Researcher: The target is an HTH araC/xylS-type domain-containing protein from Gammaproteobacteria.

Target sequence: MSSKLSGVLSEDQVHLEPDLNLLRLAKQVGEPAQYVSQTLSQQLDTNFFDFINRARVEAAKALLTNTVDSVLDIAYATGFNWRSSFYKAFRHYTNQTPSQYRNA

Starting nanobody, numbered sequentially: QVQLVESGGGLVQAGDSLRLACAASGITESPDDMGWFRQAPGKEREYIARIIRRDGTAYYADSVKGRYTISRDNAKNTAYLQMNSLKPEDTANYYCAAFFILDKSPGGLVKKYWGQGTQVTVSS

In silico complex, binder last:
């Protein structure tokens, strides 16, 4: 259950898909959406939004450190479609802007 | 050197259709994702559609859903964008993107390449 959820991040990179939702995630792990949501909350102490956006931000941190790609390009590479949603998520998990993180 | 070359843009009337193509060259394996973005004058580059190599799933921005179809030919490393029922607000420079996953861990590396763009102009 929780290992299947971790596996779709590490093996299938589902967090990089734009417009991913709970139904799509459930389909990828081969489980009912209610069971996936329950597993996220009860076993992983998280929710769908946090589970995916945390992984997206981790991928963005790696790109900020290891490439010279623009911030907007990094947002697109990590499953975000809008500058505003990327900046919001990045500040939420790192307490920094993407530019602050790259220069630290 | 990875290169993406867009083609198929042009001037059309509202209601017309166009088909864009994006050919990738200089690659050793197919991109993990391919997509189309657009940029109208004075606006930020906007996501339009992406298609995933893993299972061929396509994603669309709400502004084009139902009118645009993305597809890919992995043997030719080419993505296509079929654009139907075009509107003046679809006027933009259309860019192809290819995404390569270099490190498959959750904090892994992704390399993105852009094409140079192809202009689509829709007159009313």
């Amino acid at each position: 259950m929780s290992s299947k959820l971790s596996g779709v991040l590490s093996e299938d990179q589902v967090h990089l898909e734009p417009d991913l939702n709970l139904l799509r995630l459930a389909k990828q792990v081969g489980e009912p959406a209610q069971y996936v949501s329950q597993t996220l909350s009860q076993q992983l102490d998280t929710n769908f939004f946090d589970f995916i956006n945390r992984a997206r931000v981790e991928a963005a941190k790696a790109l900020l450190t290891n490439t010279v790609d623009s911030v907007l390009d990094i947002a697109y590479a990590t499953g975000f479609n809008w500058r505003s949603s990327f900046y919001k998520a990045f500040r939420h998990y790192t307490n920094q802007t993407p530019s602050q993180y790259r220069n630290a | 050197q990875v290169q993406l070359v867009e083609s198929g843009g042009g001037l059309v009337q509202a209601g017309d259709s166009l088909r864009l193509a994006c050919a990738a060259s200089g690659i050793t394996e197919s991109p993990d994702d391919m997509g189309w973005f657009r940029q109208a004058p004075g606006k930020e580059r906007e996501y339009i559609a992406r298609i995933i190599r893993r299972d061929g799933t396509a994603y669309y921005a709400d502004s084009v859903k139902g009118r645009y179809t993305i597809s890919r030919d992995n043997a030719k490393n080419t993505a296509y964008l079929q654009m139907n029922s075009l509107k003046p607000e679809d006027t933009a420079n259309y860019y192809c993107a290819a995404f390569f996953i270099l490190d498959k861990s959750p904090g892994g590396l992704v390399k993105k390449y852009w094409g140079q763009g192809t202009q689509v102009t829709v007159s009313s």

Modeller: Every structure and binding effect here comes from computation, not experiment.

Researcher: The first step is Y59D/L109P. The binder's Y59, in CDR2, hydrogen-bonds to target E17 and R24 and rests on P18 and D19; L109, in CDR3, lies against target A62, L63 and N66. Is binding unchanged?

Modeller: No, predicted binding goes down, with no reliable pose. Aspartate may be repelled by the target's acidic loop, or proline may distort CDR3.

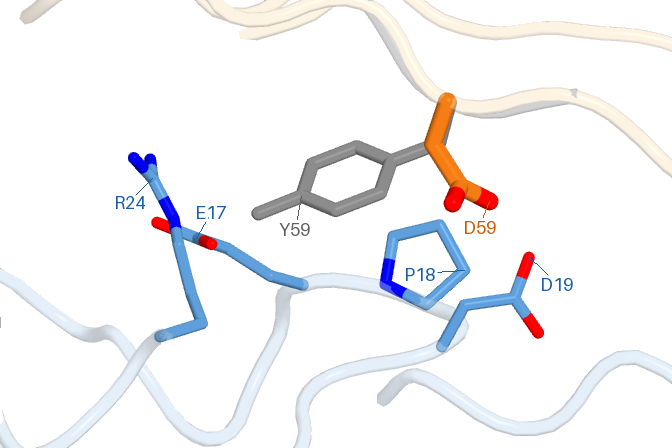
Y59D (old side chain gray, new orange) overlaid on the parent's pose, with target E17, P18, D19 and R24 in blue. In every panel, a dashed line is a polar contact in that particular model; the description keeps to bonds found in a majority of the models.

Researcher: In CDR2, R50 touches target P18 and hydrogen-bonds to the Y76 backbone. Does R50M/Y59F make a weaker binder?

Modeller: Yes, it is predicted to be weaker, and its placement is uncertain. Both changes remove hydrogen-bonding groups, so either could be responsible.

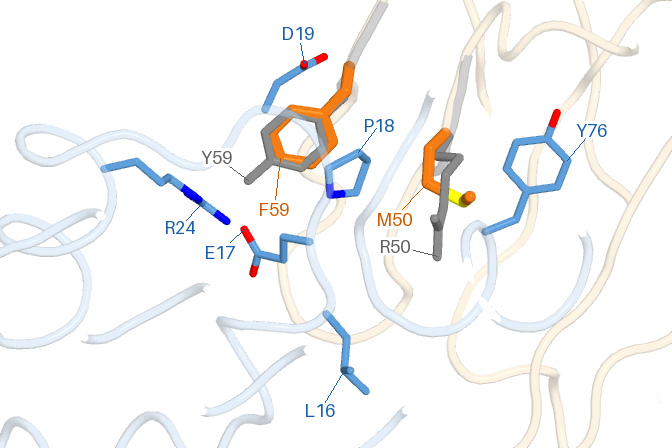
R50M/Y59F overlaid on the parent's pose, near target E17, P18, R24 and Y76.

Researcher: In CDR3, F99 sits on target Y76 and A77, while K111 grazes target D69. What's the outcome of F99K/K111L?

Modeller: A predicted reduction, without a dependable pose. Lysine probably suits that nonpolar helix surface poorly, though losing the charge near D69 may also matter.

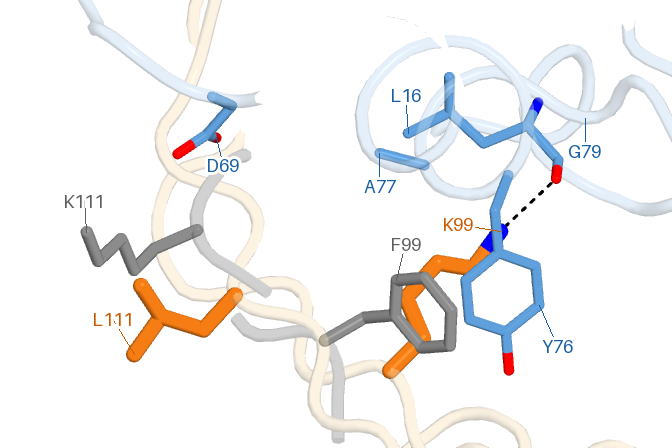
F99K/K111L with target D69, Y76 and A77.

Researcher: Does K104R/G107P leave binding unchanged? In CDR3, the K104 backbone hydrogen-bonds to target Q13, and G107 skims target E58, A59 and A62.

Modeller: Yes, essentially unchanged in the model, so the parent stays. Arginine keeps the backbone bond. Proline meets E58 and A59, and its backbone bonds to target H15, but L109 loses target N66, perhaps offsetting the gain.

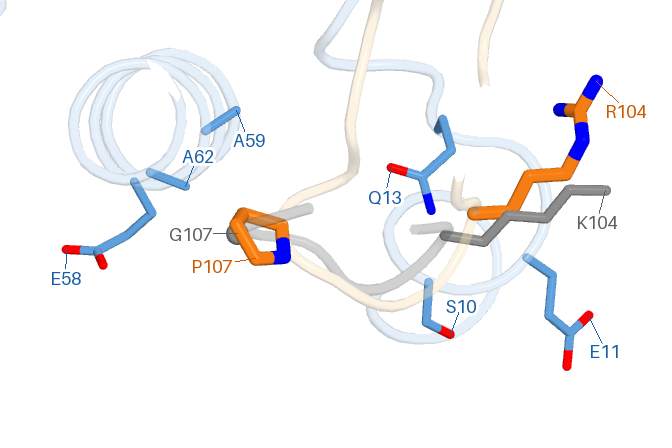
K104R/G107P with target Q13, E58, A59 and A62.

Researcher: Also in CDR3, S105 brushes target S10 and Q13, and G108 brushes target A59 and A62. Does S105G/G108S weaken binding?

Modeller: No, predicted binding strengthens, and this becomes the parent. S108 hydrogen-bonds to Q13 while K104 loses its bond there. G105 still makes little contact, but its flexibility may help the loop settle.

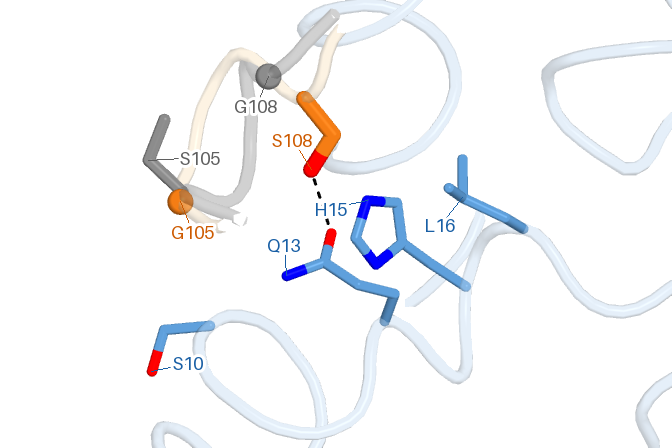
S105G/G108S with target S10, Q13, H15 and L16.

Researcher: What comes of P106E/S108F? The binder's P106 only just reaches target E58 and A59, and S108 has that bond to Q13.

Modeller: A large predicted reduction, with no trustworthy pose. Glutamate near E58 could be repelled, and phenylalanine replaces a hydrogen-bonding group with bulk.

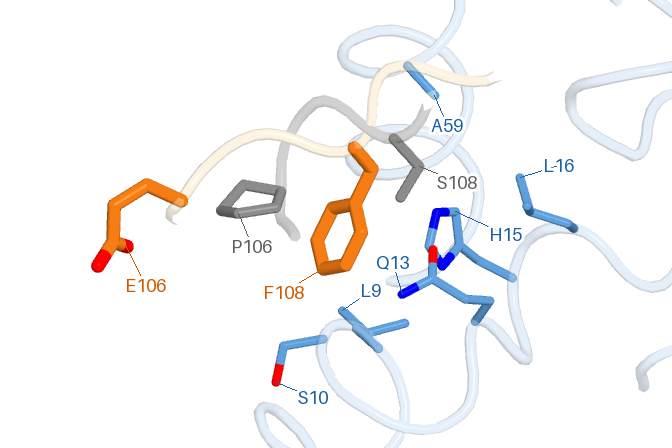
P106E/S108F with target Q13, H15, L16 and A59.

Researcher: R54, in CDR2, forms a salt bridge with target E17 and bonds to the D12 backbone, but lies near the target's positive R24. Does R54G leave binding unchanged?

Modeller: No, computed binding drops sharply and the pose becomes uncertain. The arginine's polar contacts apparently outweigh any repulsion, and glycine may also loosen the loop.

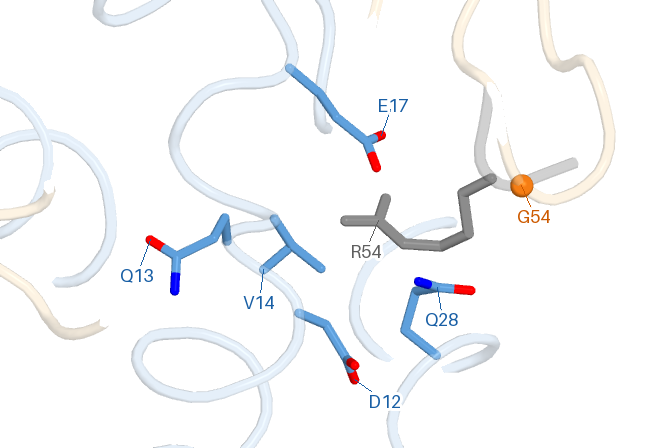
R54G with target D12, E17 and Q28.

Researcher: Does F99W, enlarging the ring that rests on target Y76 and A77, make a weaker binder?

Modeller: Yes, far weaker in the prediction, with no convincing pose. Tryptophan is also aromatic, so size or shape is the likely problem.

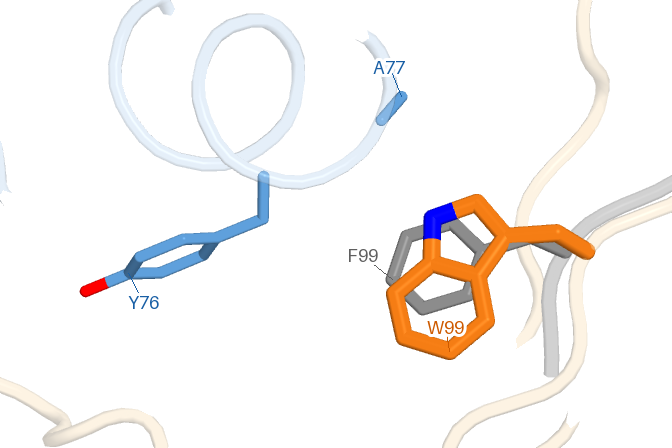
F99W with target Y76 and A77.

Researcher: D33, in CDR1, grazes target P18, and K104 now only brushes target S10, E11 and Q13. What's the outcome of D33S/K104R?

Modeller: A large predicted reduction and an unresolved pose, which such light contacts don't explain. K104R was tolerated earlier, casting suspicion on D33S, but both the parent and the accompanying change differed then.

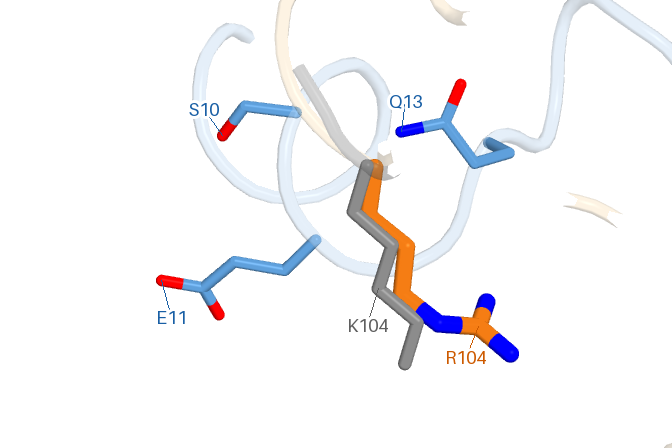
K104R with target S10, E11 and Q13.

Researcher: The binder's G105 hardly reaches target S10 and Q13. Does G105Y leave binding unchanged?

Modeller: No, modelled binding goes up, giving a new parent. Tyrosine nestles against target L9, S10, H15, A55 and E58, and its backbone bonds to Q13. K104 also gains a bond to the target's E11 backbone, while Y59 and L109 lose some packing. The ring probably covers a patch between helices that glycine left bare.

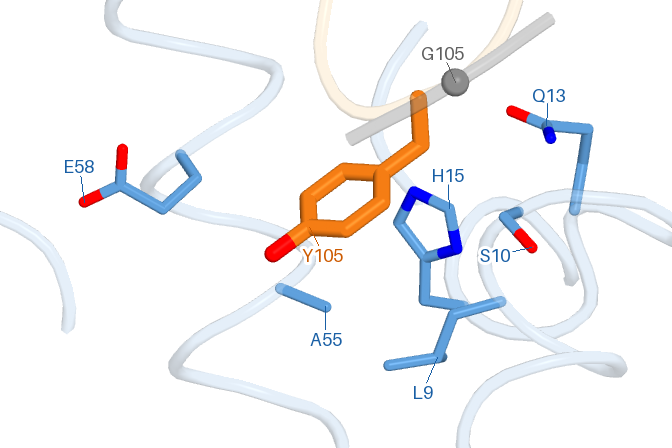
G105Y with target L9, S10, Q13, H15, A55 and E58.

Researcher: Does Y59S/G107A weaken binding? Y59 still bonds to target E17 and R24 and touches P18 and D19, while G107 skims target A62.

Modeller: No, it is predicted to bind more strongly, and both changes carry forward. S59 keeps only D19, and A107 makes faint contact. However, the binder's R50 gains a bond to the target's F80 backbone and its A61 meets target W82, suggesting a helpful shift in seating.

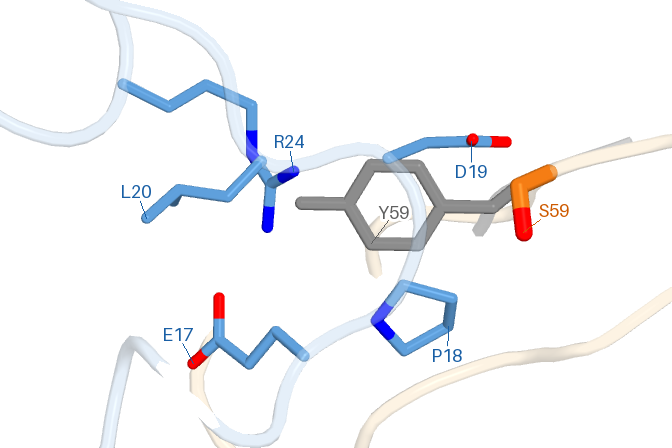
Y59S with target E17, P18, D19 and R24.

Researcher: With S59 against target D19 and F99 against target Y76 and A77, what's the outcome of S59T/F99I?

Modeller: A large predicted reduction, with no credible pose. Branched isoleucine may be a poor substitute for the flat ring, though threonine could share the blame.

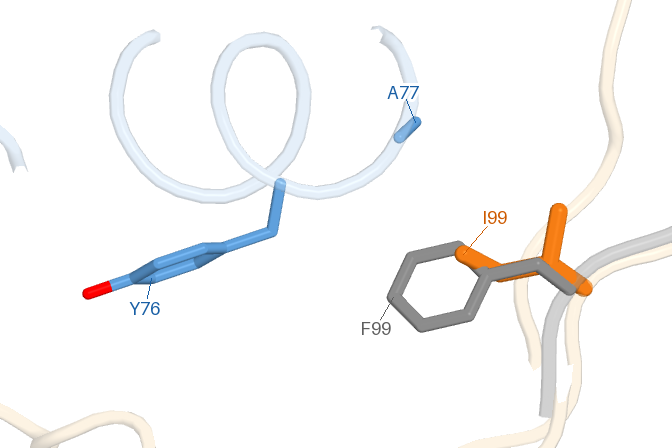
F99I with target Y76 and A77.

Researcher: Does F99M/L109V leave binding unchanged? F99 has the same partners, and L109 now just grazes target L63 and T67.

Modeller: No, predicted binding falls steeply and the placement is doubtful. Valine's part is unknown, but these results suggest that position 99 needs phenylalanine's shape as well as its hydrophobicity.

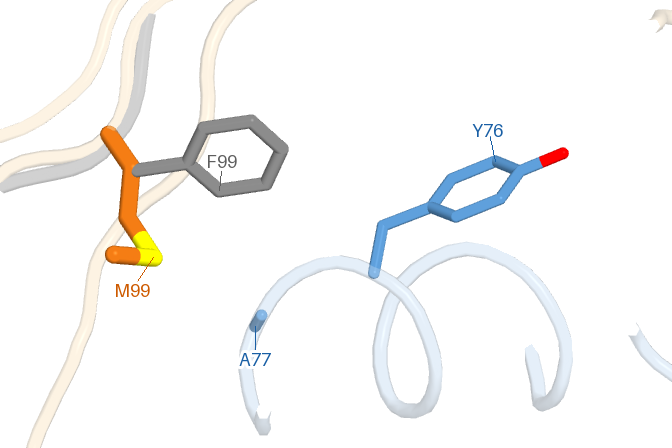
F99M overlaid on the parent's pose, beside target Y76 and A77.

Researcher: S59 touches only target D19. Does returning to tyrosine with S59Y make a weaker binder?

Modeller: Yes, weaker by prediction. Tyrosine regains its bonds to target E17 and R24, but R50 loses the target's F80 backbone. In this parent, the seating that serine allows may be worth more than the direct bonds.

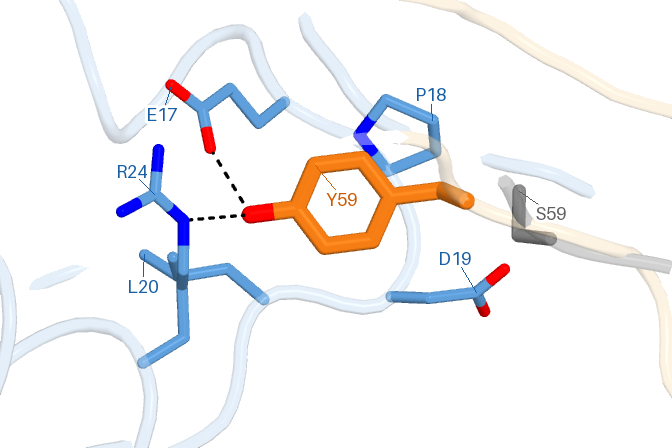
S59Y with target E17, P18, D19 and R24.

Researcher: What about S59Y/K112I? S59 rests on target D19, and K112, in CDR3, packs against target D73 and forms a salt bridge with it.

Modeller: A predicted improvement, and the new parent. Y59 bonds to E17 and R24 again, I112 spreads across target D73, Y76 and A77, and K111 gains a salt bridge to target D69. Since S59Y alone ranked lower, K112I earns the credit, at least alongside tyrosine. Nonpolar packing on this helix seems more valuable than the old salt bridge.

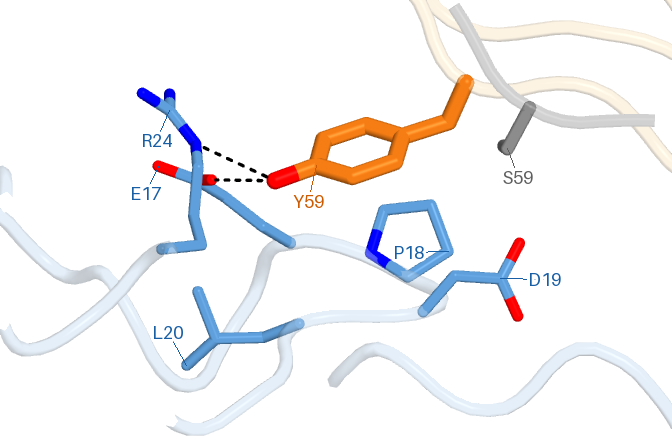
S59Y with target E17, P18, D19 and R24.

Researcher: R50 now bonds to the backbones of target L16 and Y76 and touches P18, while L109 skims target L63 and T67. Does R50P/L109Y leave binding unchanged?

Modeller: No, computed binding goes far down, with no reliable pose. Proline cannot make those bonds and may disturb the binder's fold; tyrosine could also crowd the interface.

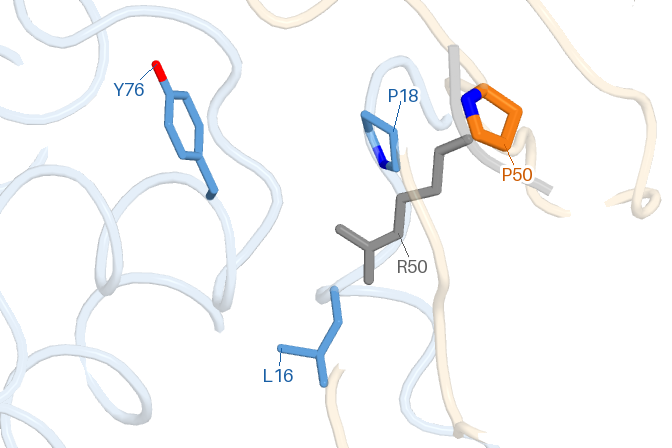
R50P overlaid on the parent's pose, with target L16, P18 and Y76.

Researcher: Which design is best overall?

Modeller: The one from the S59Y/K112I step, which differs from the start by S105Y/G107A/G108S/K112I. It has a confidently modelled interface and far better predicted binding.

Its sequence is: QVQLVESGGGLVQAGDSLRLACAASGITESPDDMGWFRQAPGKEREYIARIIRRDGTAYYADSVKGRYTISRDNAKNTAYLQMNSLKPEDTANYYCAAFFILDKYPASLVKIYWGQGTQVTVSS

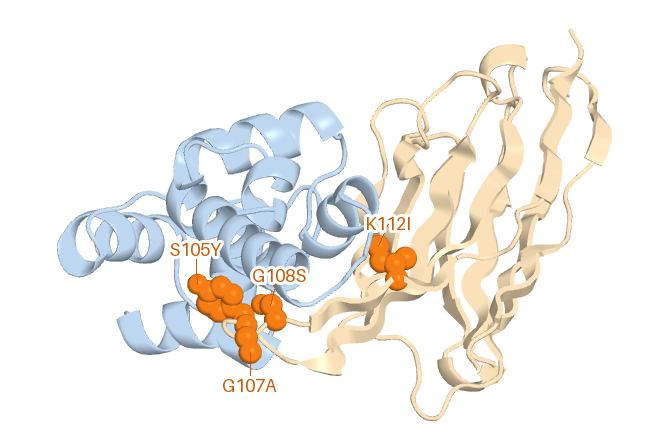
The final complex, with the target pale blue, the binder pale orange and side chains changed from the start as orange spheres.

Researcher: What does this target want from a binder?

Modeller: The predictions favor nonpolar cover for the target's D73, Y76 and A77 surface, supplied by binder F99, V110 and I112 with framework F37 and W114. They also favor tyrosine at binder position 105, against target L9, H15, A55 and E58, with small residues at 107 and 108.

Around target E17 to R24, they favor polar partners: binder R54 for E17, D55 and T57 for R24, Y47 for D19, and R50 for nearby backbone. Position 59 takes tyrosine or serine, depending on the other changes. Binder E44 and K111 add salt bridges to target R83 and D69.

They argue against removing R54 or enlarging F99. Other replacements at 99, and those at 33, 50, 106 and 109, ranked lower only in paired changes, so those warnings are less certain.